Substitutions in a minibinder designed against a DUF4160 protein

The target is a DUF4160 domain-containing protein from Campylobacterota.

Target sequence: MPEISRFYRIRITIYFDDHPPSHFHAQYAEHEALFSIKDGEMTNGNLPNTAKKLVKKWYKLQKENILNAWEHIQNDEVFEKVPPLD

Starting minibinder sequence: SRPERERAGEELMEALRRSIAEAGASIEVAAILIELGGSIVARLVEGRNEAALRLVRDFISIFEEDDGDDDPDTQIAVAVLRAFERDIEAQ

Here is the predicted structure of the unmutated complex.
């Protein structure tokens, strides 16, 4: 499963063959949550609010790169890692 | 010098851990604050003091942003990061 970014112990992954709507997974400690690529909102699961706010900020900065990575992964193409929150 | 900045960074991280404990942060909140602190201190060790201050201020802004939640975890994070900012400025 491709990890597309990682920052502050938050792991961001996009799964191959994910069906619409487009989303990414964020993992922190024993928590995992899904975020919509369309609007950056958490749709399933749970994260501590500190981690959630960091993911939302990262999403706002990287939305186009995240969407590009998602599209390449769904088409089994080489994707670029997305810059971390920094 | 870099050894002096490394010592200052170690002292800042010790102060951060103490502030986290005093604030009563949960294990998850404490862990993320330690990671943020390490990132900020890395800039100080590289001699990039203004970048370190901008980064801590950015994190404070992220946690202060009102998204409809009155959340004690983010309030703790802000308080700890403000104390950390003051410690950095005192260097």
């Amino acid at each position: 499963m491709p990890e597309i970014s990682r920052f502050y112990r938050i792991r961001i992954t996009i799964y191959f063959d994910d069906h619409p709507p487009s989303h990414f997974h964020a993992q922190y400690a024993e928590h995992e949550a899904l975020f919509s690529i369309k609007d950056g909102e958490m749709t399933n699961g749970n994260l501590p609010n500190t981690a959630k706010k960091l993911v939302k900020k990262w999403y706002k900065l990287q939305k186009e790169n995240i969407l590009n990575a998602w599209e390449h992964i769904q088409n089994d193409e080489v994707f670029e890692k997305v810059p971390p929150l920094d | 010098s870099r050894p002096e900045r490394e010592r200052a960074g170690e002292e800042l991280m010790e102060a951060l851990r103490r502030s986290i404990a005093e604030a009563g942060a949960s294990i998850e909140v404490a862990a993320i604050l330690i990671e943020l602190g390490g990132s900020i201190v890395a800039r100080l060790v590289e001699g990039r003091n203004e970048a370190a201050l901008r980064l801590v201020r950015d994190f404070i802004s992220i946690f202060e942003e009102d998204d409809g939640d009155d959340d004690p975890d983010t309030q703790i994070a802000v308080a700890v990061l403000r104390a950390f900012e003051r410690d950095i400025e005192a260097q």

All structures here are computational predictions, and all effects on binding are computed from their interfaces rather than measured.

For binding to the target, I62L is predicted to be inconsequential. In the binder's third helix, I62 rests against target K53, L54 and K57, and leucine reaches the same residues, although a salt bridge between binder E65 and target K60 disappears. Either isomer seems able to cover target L54 and the hydrocarbon stems of the lysines. The starting design is retained.

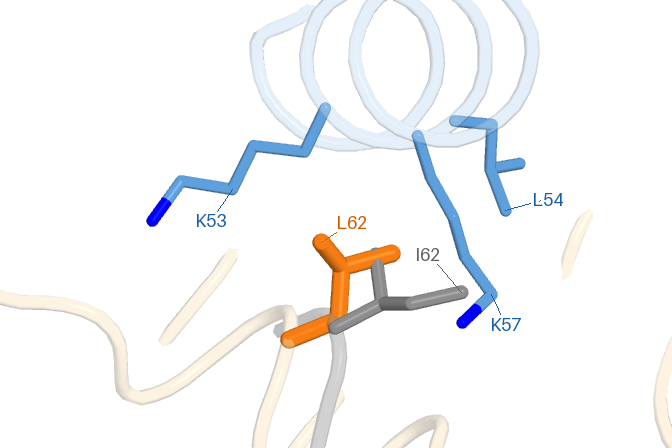
I62L beside target K53, L54 and K57, with the old side chain in gray, the new one in orange and target residues in blue. Dashes in these pictures mark polar contacts in a single prediction; the description keeps to bonds found in a majority of the models.

Predicted binding with D67Y worsens. D67, in a binder loop, forms a salt bridge with target K53, whereas tyrosine only grazes that lysine. A bulky, neutral ring is probably a poor replacement for an acid beside this lysine-rich target helix, and the mutant is discarded.

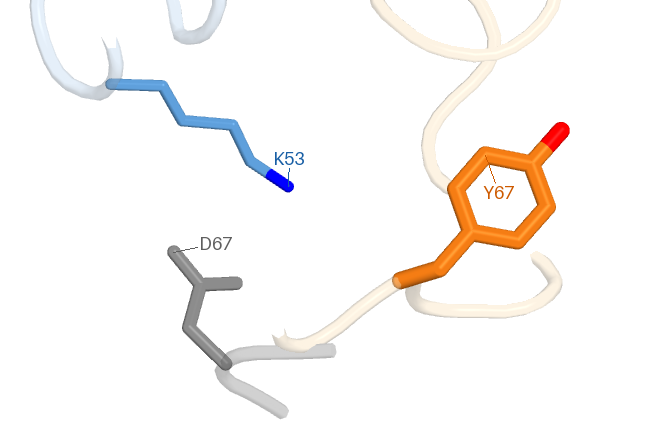
D67Y near target K53, with the old binder superposed on the new pose.

E28S, when placed in the best design so far, leaves modelled binding where it was. At this position in the binder's second helix, serine keeps the backbone hydrogen bond to target Y28 and the contact with target P48. It gives up packing against that tyrosine but also removes a negative charge near target E30, so the two effects may cancel. Binder F59 also loses contact with target L54. The substitution is not kept.

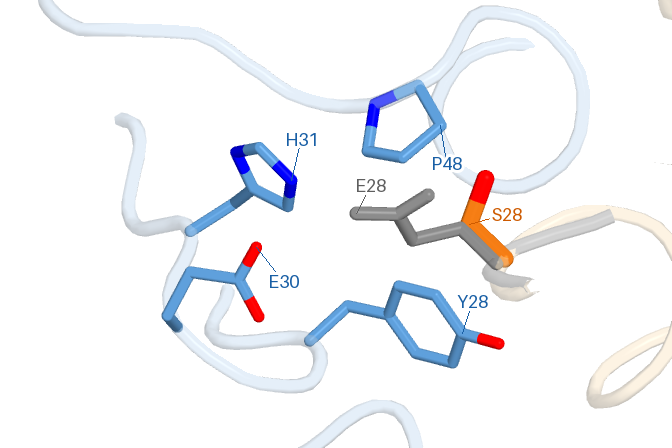
E28S with target Y28, E30, H31 and P48.

As for I62Q, this mutant is expected to bind the target far more loosely. Glutamine still lies against target K53 and K57 and adds a hydrogen bond to the K53 backbone, but it loses isoleucine's contact with target L54. Binder T74 also parts from target N49. The new hydrogen bond apparently cannot pay for placing a polar amide in a nonpolar site, and I62 stays.

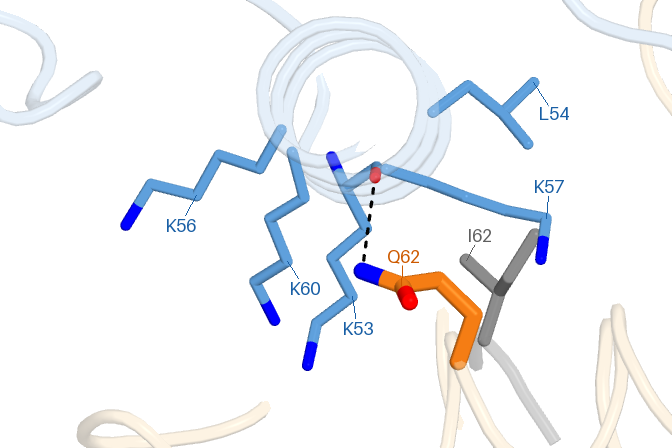
I62Q with target K53, L54, K56, K57 and K60.

D69S renders the binder neither more nor less potent in predicted binding. The loop aspartate only brushes target N49 and K52, and serine brushes N49 alone, which suggests a peripheral position with little to lose. Elsewhere, binder E28 ceases to rest on target P48. The starting design remains the best design so far.

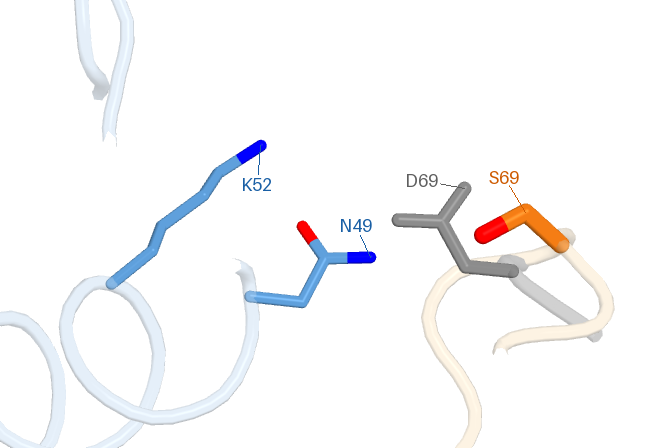
D69S near target N49 and K52.

For binding to the target, E35I is predicted to be beneficial. E35, in the binder's second helix, lies against target Y8 and R9 and forms a salt bridge with the arginine. Isoleucine keeps both neighbors without the charge pair. Nonpolar contact with the tyrosine ring and arginine stem is plausibly worth more here than a salt bridge, which must compete with water. E35I is carried forward.

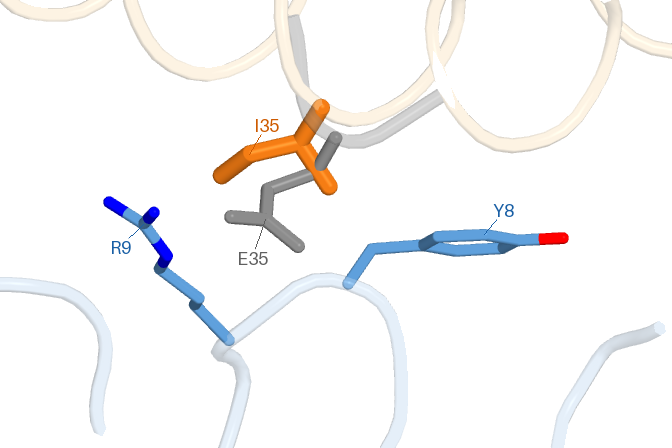
E35I beside target Y8 and R9.

Predicted binding with R43N holds at the level of the E35I design. R43, also in the binder's second helix, pairs with target D86, while the shorter, neutral asparagine finds no lasting partner on the target. This salt bridge therefore seems to contribute little overall. The substitution is not adopted.

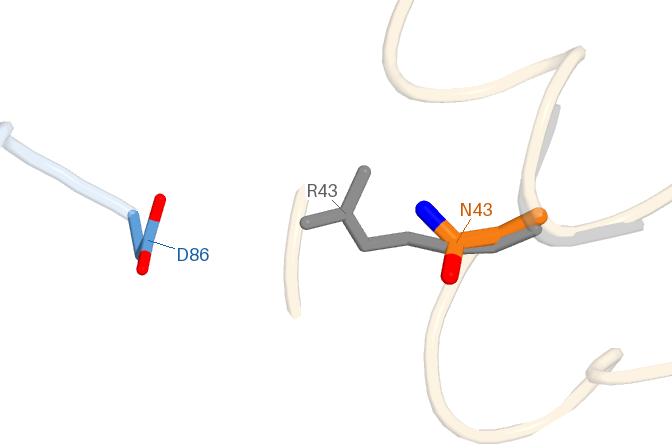
R43N with target D86.

L55F, when placed in the best design so far, shifts computed binding very unfavorably. L55, in the binder's third helix, scarcely reaches target Y8 and D86. Phenylalanine settles against Y8, and binder E28 and F59 gain contacts with target Y28 and L85, respectively. These gains do not explain the loss, though the larger ring may strain the binder's own packing. L55 is retained.

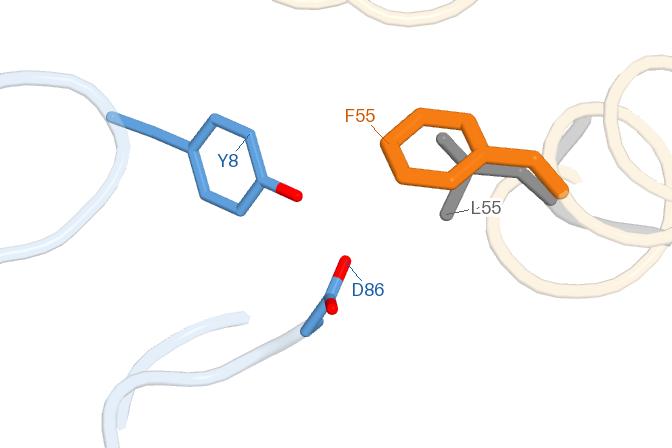
L55F with target Y8 and D86.

As for A77F, the mutant is predicted to bind much more loosely. In the binder's fourth helix, alanine and phenylalanine alike make only glancing contact with target T50. Elsewhere, binder E28 trades its hydrogen bond to target H31 and its contact with target P48 for packing against target Y28. Binder E65 loses its backbone hydrogen bond to target K53, and binder F59 meets target L85. Such scattered changes suggest that the ring alters how the binder sits, and the mutant is dropped.

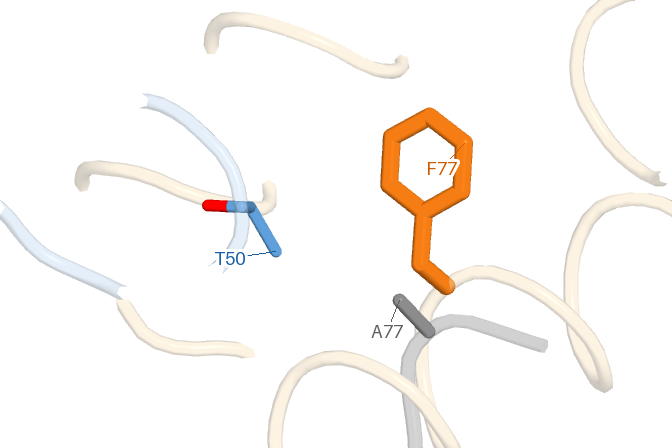
A77F near target T50.

I62V renders the binder less potent in modelled binding. Valine touches target K53, L54 and K57 just as isoleucine does, so the contact partners alone do not account for the decline. Taken with the tolerated leucine and the strongly disfavored glutamine, the result suggests that binder position 62 needs a side chain both nonpolar and large enough to fill the site. Isoleucine is kept.

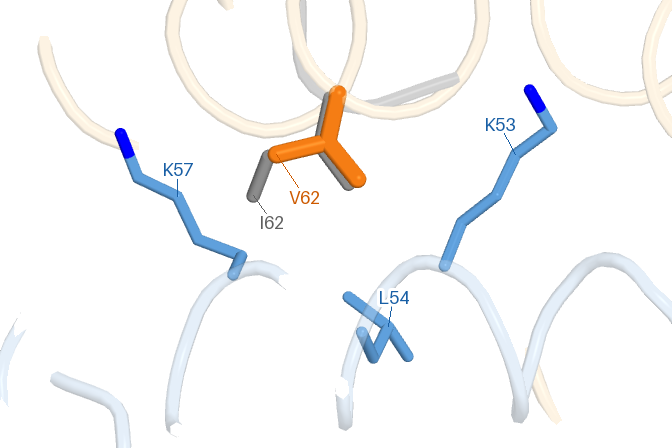
I62V beside target K53, L54 and K57.

For binding to the target, D67E is computed to make little difference. The longer acid loses the salt bridge to target K53 and makes no persistent target contact, while binder F63 gains a backbone hydrogen bond to that lysine. The bridge itself thus appears dispensable, and the earlier cost of tyrosine may instead reflect its bulk or the loss of negative charge. D67 stays in place.

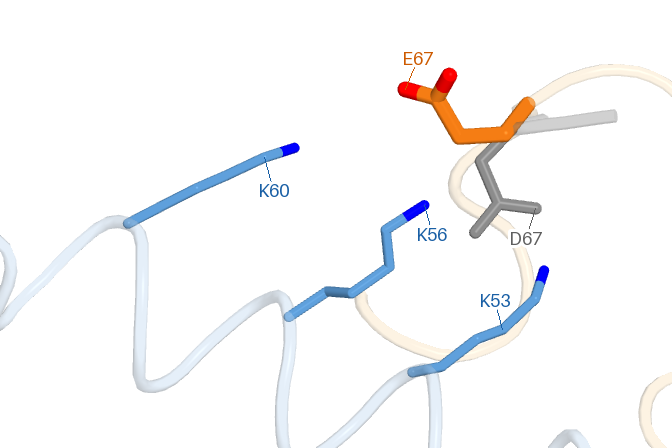
D67E with target K53, K56 and K60.

Predicted binding with F59W worsens sharply. F59, in the binder's third helix, spans target Y8 and L54, linking two nonpolar parts of the site. The tryptophan mutant cannot be placed reliably on the target, so its contacts are unknown. The larger indole may simply not fit the space that phenylalanine occupies. The substitution is rejected.

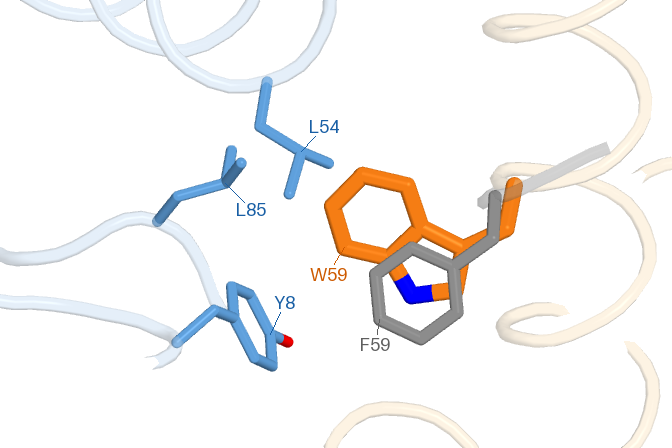
F59W with target Y8, L54 and L85.

A77P, when placed in the best design so far, causes a large unfavorable shift in predicted binding. Proline presses against target T50, which alanine hardly reaches, and binder E28 loses its hydrogen bond to target H31. Proline lacks the backbone amide hydrogen that a helix uses and may distort the binder's fourth helix. With phenylalanine also disfavored, the position seems to suit a small, helix-forming residue, and alanine remains.

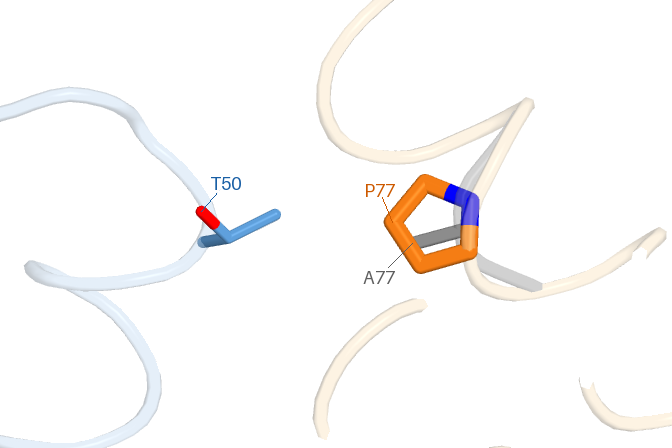
A77P near target T50.

As for F63V, this mutant is expected to bind more loosely. From the binder's third helix, F63 covers target T50, K53 and L54, whereas valine offers only a backbone hydrogen bond to K53. That lysine also loses its salt bridge with binder D67 and its contact with binder T74. Valine is probably too short to replace the ring against the target helix, and it is not kept.

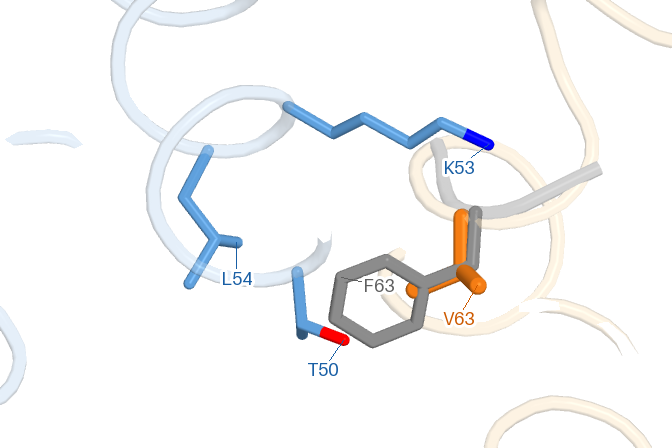
F63V with target T50, K53 and L54.

I32M renders the binder more potent in predicted binding. In the binder's second helix, I32 contacts target Y28, T50 and L54 and makes a backbone hydrogen bond to Y28. Methionine lies against target Y28, A51 and L54 without that bond, and binder E28 loses contact with target P48. The flexible, unbranched chain may follow this largely nonpolar surface more closely. I32M joins E35I in the best design so far.

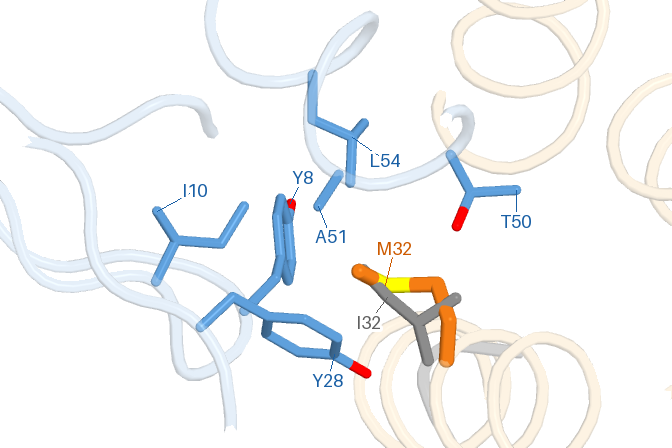
I32M among target Y8, I10, Y28, T50, A51 and L54.

For binding to the target, I35A is predicted to be harmful. Alanine still touches target Y8 and R9, binder M32 gains contact with target I10, and binder E28 and M32 both gain backbone hydrogen bonds to target Y28. The decline despite these additions suggests that position 35 benefits from isoleucine's larger nonpolar surface, which a methyl group cannot supply. I35 is retained.

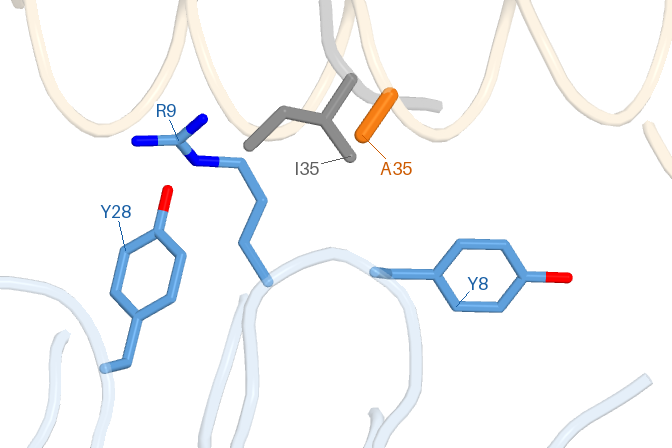
I35A with target Y8, R9 and Y28.

The best design overall carries I32M and E35I. It is predicted to bind far better than the starting design, and its interface is modelled with confidence.

Final minibinder sequence: SRPERERAGEELMEALRRSIAEAGASIEVAAMLIILGGSIVARLVEGRNEAALRLVRDFISIFEEDDGDDDPDTQIAVAVLRAFERDIEAQ

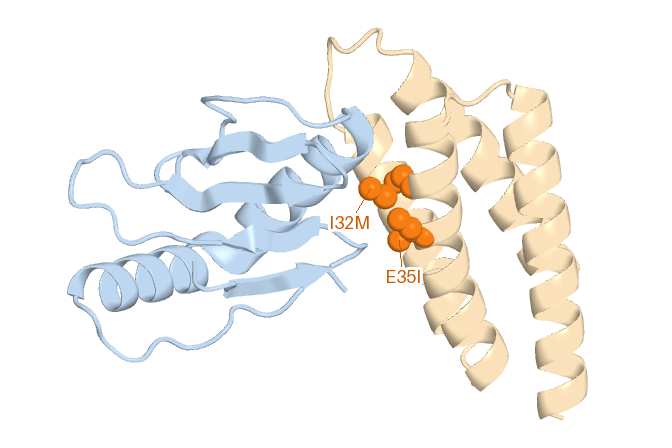
The final complex, with the target in pale blue, the binder in pale orange and the side chains introduced by I32M and E35I as orange spheres.

The predictions favor a binder that covers target Y8, Y28 and the helical face around L54 with well-fitted nonpolar side chains. On the binder's second helix, this means methionine at 32, against target Y28, A51 and L54, and isoleucine rather than glutamate or alanine at 35, against target Y8 and R9. On the third helix, it means phenylalanine at 59 and 63 and isoleucine or leucine at 62. Binder positions 28, 43 and 69 each tolerate a smaller, neutral polar residue, and position 67 accepts either acid, so the individual salt bridges tested appear to matter less than nonpolar fit.

The predictions disfavor a polar side chain at binder position 62, smaller ones at 35, 62 or 63, and tyrosine at 67. They also weigh strongly against phenylalanine at 55 or 77, tryptophan at 59 and proline at 77, even where the substitution adds contact with the target.